Q: The target is a PEP-CTERM protein-sorting domain-containing protein from Massilia.

Target sequence: MKSNNALPKPALLATLLLSVVMPAHAEITVFTNEASFLSAVQAAGTDRFDDLPTSELEAQLSRTAGAYGYRINAGPGDGGFFPVMNNGDVYLAPTLASDVVSFSAFSLGVFGFGGSFFATDAYGSYVSGRTIELTAMDGSGSTSYTLEGSSPTSFLGFLSTNPLTEVSLRTIGEQGNVYWATANDVVLAVPEPSAYAMFLVGAGIAACSVRRRRRVPYTSAK

Starting nanobody, numbered sequentially: QVQLQESGGGLVQAGGSLRLSCAASGSNLSLPIVGWYRQAPGKQRELLASISFNGYLDYADSVKDRFTISRDNAKNTVYLQINSLKPEDTAVYYCNSQLYILGKKPLEYWGQGTQVTVSS

In silico complex, binder last:
Amino acid sequence: MKSNNALPKPALLATLLLSVVMPAHAEITVFTNEASFLSAVQAAGTDRFDDLPTSELEAQLSRTAGAYGYRINAGPGDGGFFPVMNNGDVYLAPTLASDVVSFSAFSLGVFGFGGSFFATDAYGSYVSGRTIELTAMDGSGSTSYTLEGSSPTSFLGFLSTNPLTEVSLRTIGEQGNVYWATANDVVLAVPEPSAYAMFLVGAGIAACSVRRRRRVPYTSAK
Amino acid sequence: QVQLQESGGGLVQAGGSLRLSCAASGSNLSLPIVGWYRQAPGKQRELLASISFNGYLDYADSVKDRFTISRDNAKNTVYLQINSLKPEDTAVYYCNSQLYILGKKPLEYWGQGTQVTVSS
Repeated sequence: MKSNNALPKPALLATLLLSVVMPAHAEITVFTNEASFLSAVQAAGTDRFDDLPTSELEAQLSRTAGAYGYRINAGPGDGGFFPVMNNGDVYLAPTLASDVVSFSAFSLGVFGFGGSFFATDAYGSYVSGRTIELTAMDGSGSTSYTLEGSSPTSFLGFLSTNPLTEVSLRTIGEQGNVYWATANDVVLAVPEPSAYAMFLVGAGIAACSVRRRRRVPYTSAK
Repeated sequence: QVQLQESGGGLVQAGGSLRLSCAASGSNLSLPIVGWYRQAPGKQRELLASISFNGYLDYADSVKDRFTISRDNAKNTVYLQINSLKPEDTAVYYCNSQLYILGKKPLEYWGQGTQVTVSS
């Protein structure tokens, strides 16, 4: 520990523990297990999309997840959204397969973003074995994660040390295969106060695990 | 309403090259799947190359060593570079665009075509 005791009021120098450790940019941790994500956050709110009609919607939706507000955009084609019903559940998909789904304009204090993300066909049915990419951004950087073979029961979450500005969801194409990047059960959250300490330890473990977990298709038994 | 316009065709000597362009007009085109086709007199229209909205490229075996498809999103334009041209490449070249819409049939657009003539 490097202590600058000569400045006992340097709340700005309270980074003395952190300024020794890291660059001045944010860290975004990826979670592929919902329970692990939820244990690292508090005040989680979920948007289940169950209020959405299964009809064409405009290209910008204002949404809530518990106490949090946010916006969902489909672009650049601005084709809007077409929520789909599957097994009694409502999923959110862009109307145009070519549109990127962007989640943004989060209410103050949103640091965690998660949900279920998967591929669907032109009829809104789940399609296995397809590749989807999410990119989470904060004010200082971004982290992308590729889901290979994600299912409607899979989870992906991001937890940043800074407020999130945007998360995008898109297909990564395969020759001759058109599919839609589909979302369900979007979760917004803030970190637990103690989770910053756990996050620093967990970020070290999770960062190592994320590099080892890039083989997402090897999912544990379901 | 979206319209596609090909350009860059013309008369070229065997062994030469041309760069064909497919530009969208009428409204901004959300980078759909774009394919280049050609049709020689008395023959069926054939697919040469395609580029998907997420960047995948596909080429017919007959041209994969000589033709290159690319996209300029800022100009809403797709290109076909056609090299080492042979008299057999003489045809009208068309661009096609397909827009995939959840729950609906894809929208399909064709250009008017641009003539490529390769002299021996």

A: All structures and binding outcomes here are computed predictions, with no laboratory measurement behind them.

Q: The first variant makes N54Y and Y56N in the binder's CDR2. Asn54 touches target Ile172 and hydrogen-bonds to the Gly173 backbone, while Tyr56 lies against target Gly173, Glu174 and Gln175. What happens?

A: The modelled interaction gets weaker, and the start remains the running best. No reliable pose emerges. Losing the asparagine's hydrogen bond may contribute, but the changes cannot be separated.

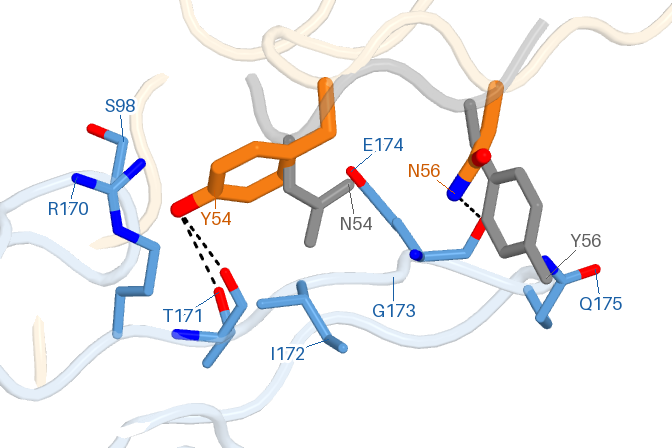
N54Y and Y56N near target Ile172, Gly173 and Gln175, with old side chains gray, new ones orange and target residues blue. The close-ups each come from a single predicted structure, whose polar contacts are dashed; the text follows the consensus of the predictions, so the two can differ.

Q: What about F53H with Y56R? Binder Phe53 rests on target Ala97 and Ser98, and Tyr56 on the target's Gly173 loop.

A: This also weakens the modelled interaction, leaving the new contacts uncertain. Both replacements are more polar, which may suit these surfaces less well.

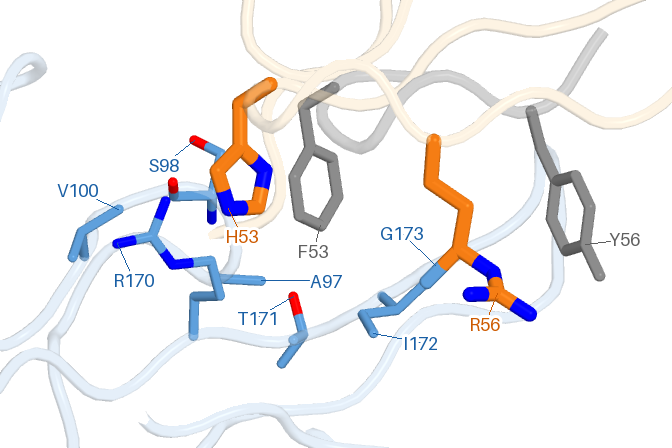
F53H and Y56R beside target Ala97, Ser98 and Gly173.

Q: N54F replaces the asparagine by target Ile172, and Y100N changes CDR3, where Tyr100 meets target Val178 and Trp180 and shares a backbone hydrogen bond with Ala97. How do they fare?

A: The modelled interaction is weaker, with no dependable placement of the binder. Asparagine at 100 probably covers the target's nonpolar patch poorly, and phenylalanine at 54 offers no side-chain hydrogen bond.

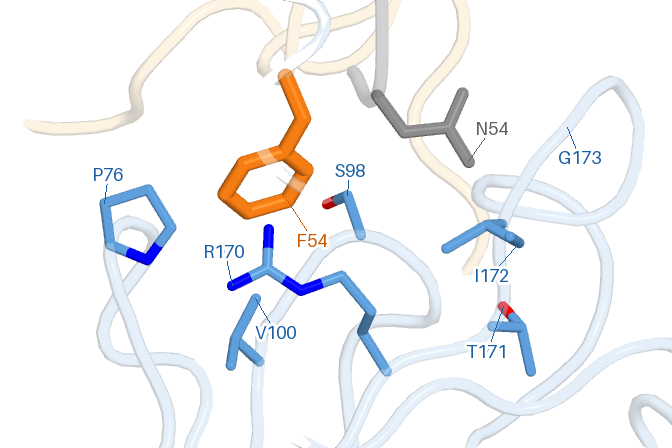
N54F with target Thr171, Ile172 and Gly173.

Q: Suppose F53L replaces the ring on target Ala97 and Ser98, and Y56R the ring by target Glu174?

A: The modelled interaction becomes much weaker. The pose is too uncertain to explain why, but Y56R also accompanies F53H, so in that background leucine appears less suitable than histidine. Position 53 may prefer a flat ring.

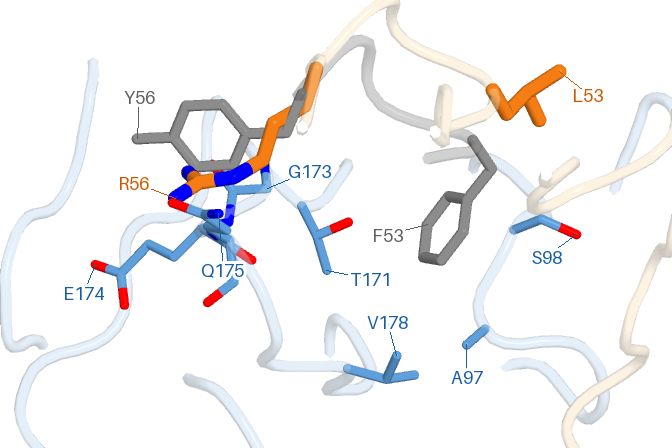
F53L and Y56R laid onto the earlier pose, near target Ala97, Ser98 and Glu174.

Q: Next come D58S and G103F. Binder Asp58 touches target Gln175, and Gly103 makes a backbone hydrogen bond with target Ala122. What follows?

A: The modelled interaction gets stronger, and both changes enter the running best. Phe103 keeps the backbone bond and adds contact with target Phe82 and Tyr123, while Ser58 has no lasting partner. Elsewhere, binder Ile33 gains target Gln175 as Tyr56 loses it, and binder Ser52 touches and hydrogen-bonds to target Ile172. Setting a ring among aromatic neighbours plausibly helps, though neither change is tested alone.

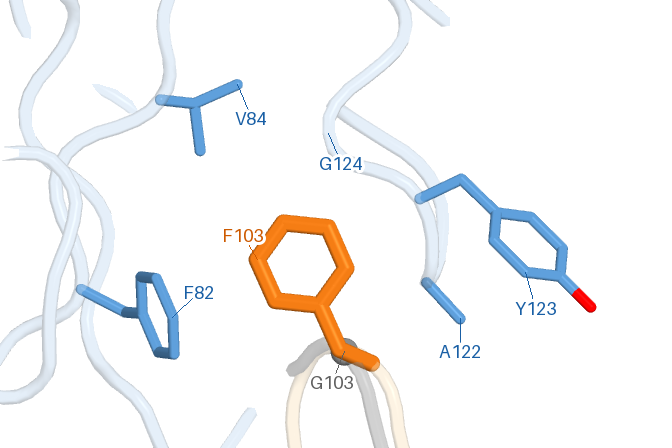
G103F among target Phe82, Ala122 and Tyr123.

Q: On that design, what do S50T and Y100I do? Binder Ser50 only grazes target Gln175, whereas Tyr100 sits against target Val178 and Trp180.

A: They make the modelled interaction much weaker, and the new contacts cannot be assigned. Isoleucine is nonpolar but shorter and branched, so it may lack the shape this patch favors. S50T could share the blame.

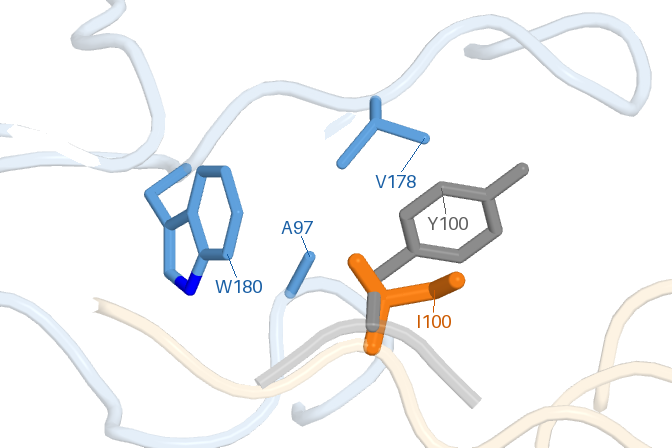
Y100I beside target Ala97, Val178 and Trp180.

Q: And F53L with N54R? Phe53 now contacts target Ala97, Ser98, Ile172, Gly173 and Val178, and Asn54 contacts target Arg170 and Ile172. Both form backbone hydrogen bonds with Ile172.

A: The result is a weaker modelled interaction. Leu53 touches target Pro76 instead, and binder Ser52 lets go of Ile172. Arg54 hydrogen-bonds to the target's Ser98 backbone but lies against Arg170. Repulsion between those positive charges and the lost hold on Ile172 are likely costs.

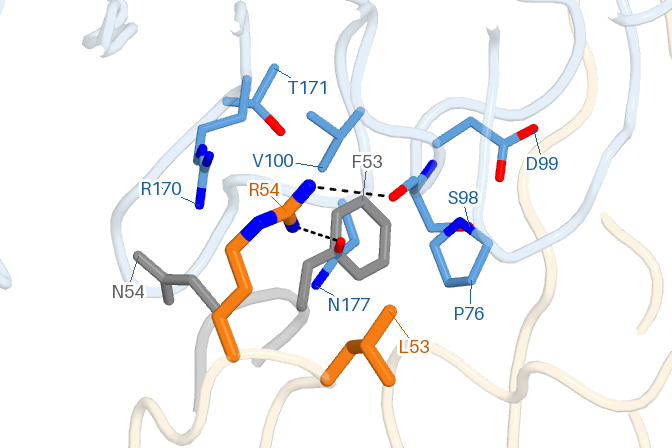
F53L and N54R near target Pro76, Ser98 and Arg170, with the old binder laid onto the new pose.

Q: F53A removes that same ring from target Ala97 and its neighbours. It comes with L102V, where Leu102 nestles among target Phe82, Thr95, Ala122 and Trp180, backbone-bonded to Thr95. What is the effect?

A: The modelled interaction weakens. Val102 keeps all the leucine's partners, but Ala53 reaches only target Ser98, and binder Ser52 loses target Ile172 and Glu174. That points toward the missing ring, although valine might also fill its site less snugly.

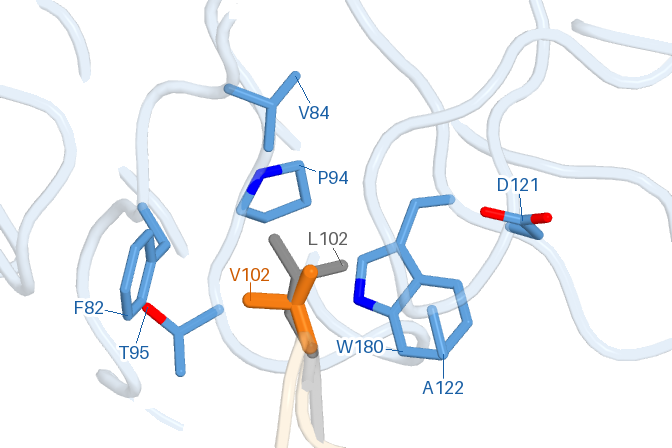
L102V among target Phe82, Thr95, Ala122 and Trp180.

Q: What if L102S goes into that site by target Phe82 and Trp180, while N54I replaces the asparagine touching target Arg170 and Ile172?

A: A much weaker modelled interaction results, without a trustworthy pose. Small, polar serine presumably leaves the target's aromatic rings poorly covered, though the change at 54 may matter too.

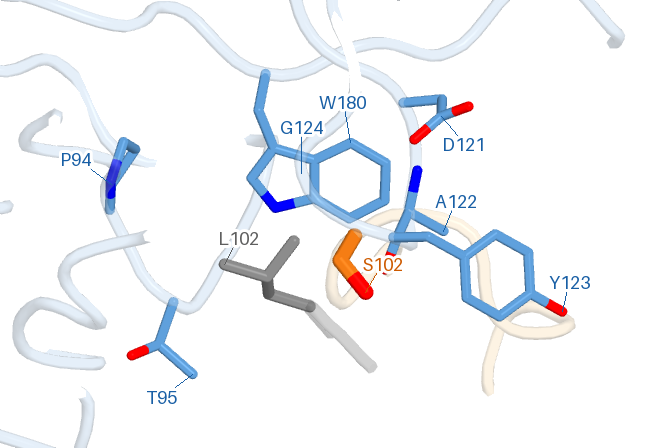
L102S laid onto the earlier pose, beside target Thr95, Ala122 and Trp180.

Q: How about I33H and F103M? Ile33, in CDR1, touches target Gln175, and Phe103 leans on target Phe82 and Tyr123.

A: The modelled interaction comes out weaker. His33 makes no consistent contact, and binder Ser52 loses target Ile172 and Glu174. Met103 keeps the backbone bond and both aromatic partners, and adds target Val84. The cost may lie around position 33, or in exchanging a rigid ring for a flexible chain.

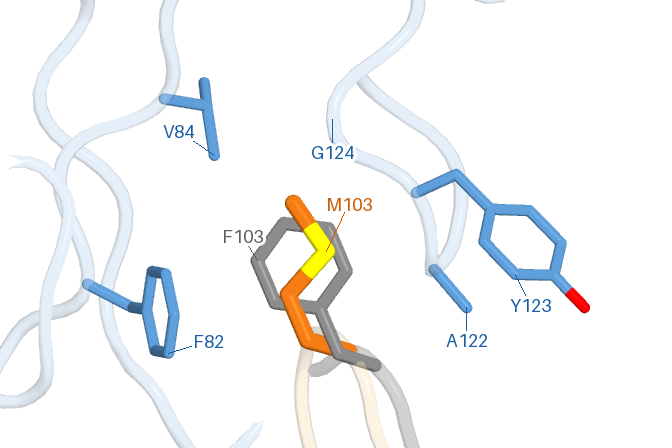
F103M near target Phe82, Val84 and Tyr123.

Q: L57I changes a binder residue with no regular target contact, and F103R replaces the ring on target Phe82 and Tyr123. Where does that lead?

A: To a weaker modelled interaction. Ile57 likewise finds no partner. Arg103 retains target Phe82 and the Ala122 bond but loses Tyr123, and CDR2 gives up contacts with target Ile172 and Glu174. A charged side chain probably suits this aromatic patch less well.

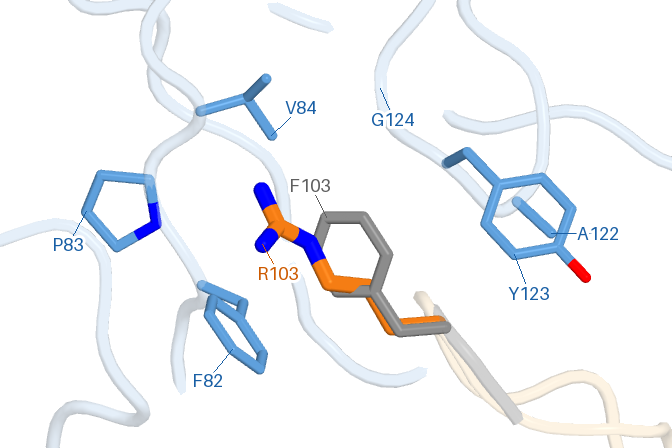
F103R beside target Phe82, Ala122 and Tyr123.

Q: And if F103R, at that same patch, is paired with Y100W, replacing the tyrosine on target Val178 and Trp180?

A: The modelled interaction gets much weaker. Trp100 keeps the tyrosine's contacts, and Arg103 touches target Phe82 and Val84. Binder Phe53 and Leu102 gain contacts, while Ile33 and Ser52 lose some. Since this fares worse than the other F103R variant, tryptophan may be too bulky, although its contacts show no such problem.

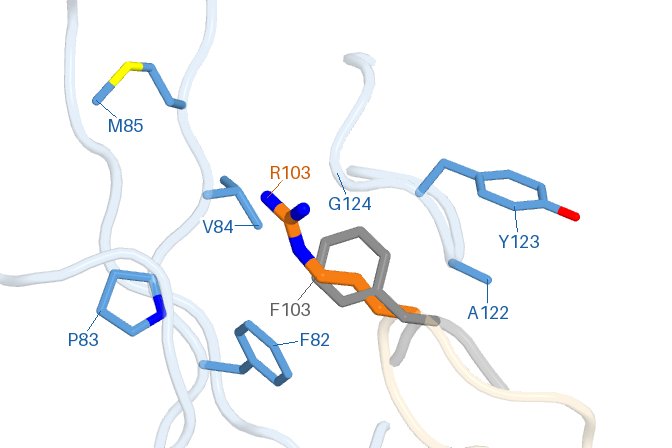
F103R with target Phe82, Val84 and Ala122.

Q: What comes of S30N and Y56P? Binder Ser30 touches target Pro76, and Tyr56 currently rests on target Ile172.

A: The modelled interaction strengthens, making this the running best. Asn30 still meets Pro76, and Pro56 has no persistent contact. Binder Phe53 gains target Thr171, binder Gln98 reaches target Gln175, and Tyr100 hydrogen-bonds to the target's Gly176 backbone, while Ser52 and Phe53 lose their bonds to Ile172. The changed residues' own contacts do not explain the gain; proline may reshape CDR2.

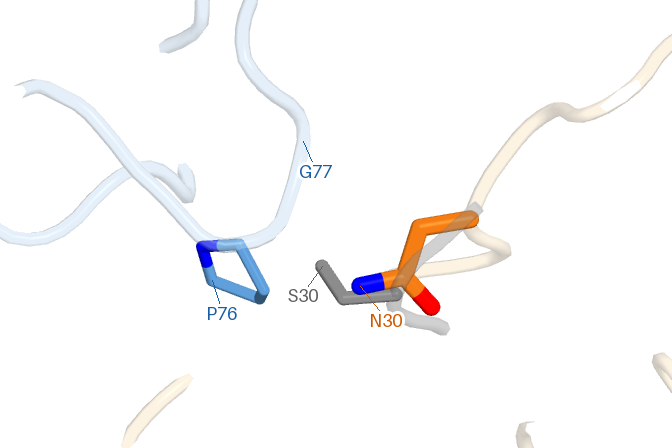
S30N beside target Pro76 and Gly77.

Q: From there, P32S replaces a proline touching target Ser98, and P56W a proline with no stable partner. What do the predictions say?

A: The modelled interaction gets much stronger, and both changes are carried forward. The pose shifts, with Trp56 lying along target Gly173, Glu174 and Gln175 and hydrogen-bonding to the backbone of Ile172 and Gly173. Ser32 holds no steady contact, but binder Leu31 gains target Pro76, Gly77 and a hydrogen bond to Ser98. Binder Ile33 and Ser52 release target Glu174, and Phe53 leaves Thr171. Tryptophan's broad ring and NH donor plausibly suit this exposed backbone, while removing the prolines may let both binder loops settle.

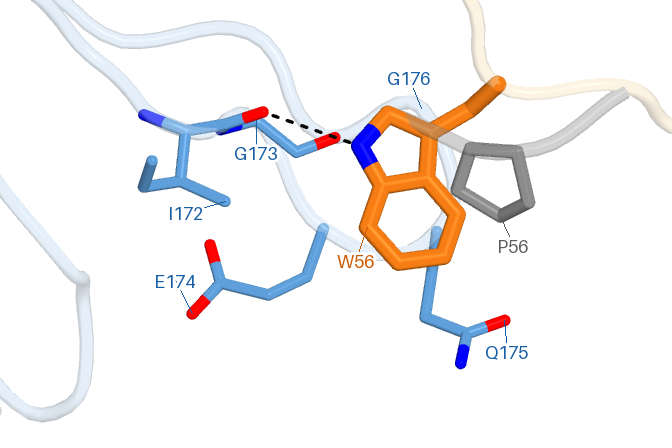
P56W near target Ile172, Gly173, Glu174 and Gln175, with the old binder laid onto the new pose.

Q: What about Y100L and I101T? Tyr100 covers target Val178 and Trp180, while binder Ile101 just brushes target Thr95, Leu96 and Trp180.

A: The modelled interaction is far weaker. Leu100 keeps both partners and the backbone bond to target Ala97, and Thr101 touches Thr95. Binder Leu31 loses target Gly77, and Asn54 its hydrogen bond to target Thr171. These modest differences hardly explain the drop, though leucine may be a poor substitute for tyrosine's flat face.

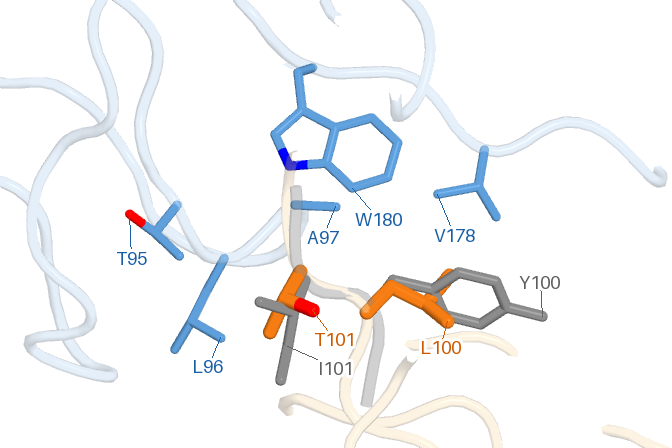
Y100L and I101T near target Thr95, Ala97, Val178 and Trp180.

Q: Which design is best overall?

A: The one carrying S30N, P32S, Y56W, D58S and G103F. Its modelled interaction is much stronger than the start's, and its interface is confidently predicted.

Its sequence: QVQLQESGGGLVQAGGSLRLSCAASGSNLNLSIVGWYRQAPGKQRELLASISFNGWLSYADSVKDRFTISRDNAKNTVYLQINSLKPEDTAVYYCNSQLYILFKKPLEYWGQGTQVTVSS

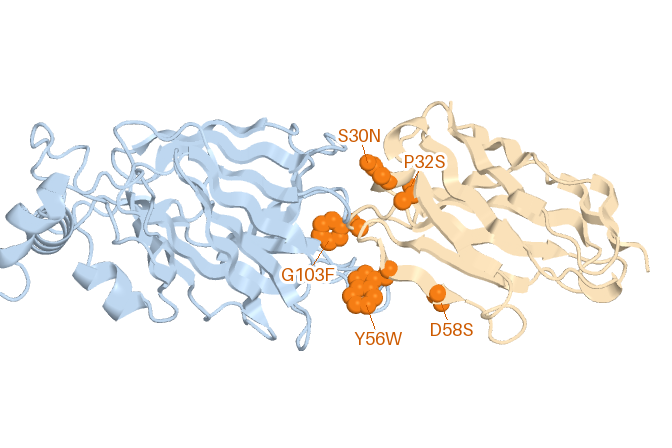
The whole final complex, with the target pale blue, the binder pale orange and side chains that differ from the start as orange spheres.

Q: What does this target want from a binder?

A: The predictions favor a CDR3 that hydrogen-bonds to the backbone of target Thr95, Ala97 and Ala122 while covering nearby nonpolar surface. That means tyrosine at 100 against target Val178 and Trp180, leucine at 102 by target Phe82 and Trp180, and phenylalanine at 103 against target Phe82 and Tyr123.

In CDR2 they favor phenylalanine at 53 over target Ala97 and Ser98, with asparagine at 54 and tryptophan at 56 bonding to the target backbone from Thr171 to Gly173. Binder Leu31 adds a hold around target Pro76.

Because the changes come in pairs, each preference is an inference. Still, the predictions argue against replacing binder Tyr100 or Asn54, shrinking Phe53, putting a small polar residue at 102, or placing arginine at 54, 56 or 103.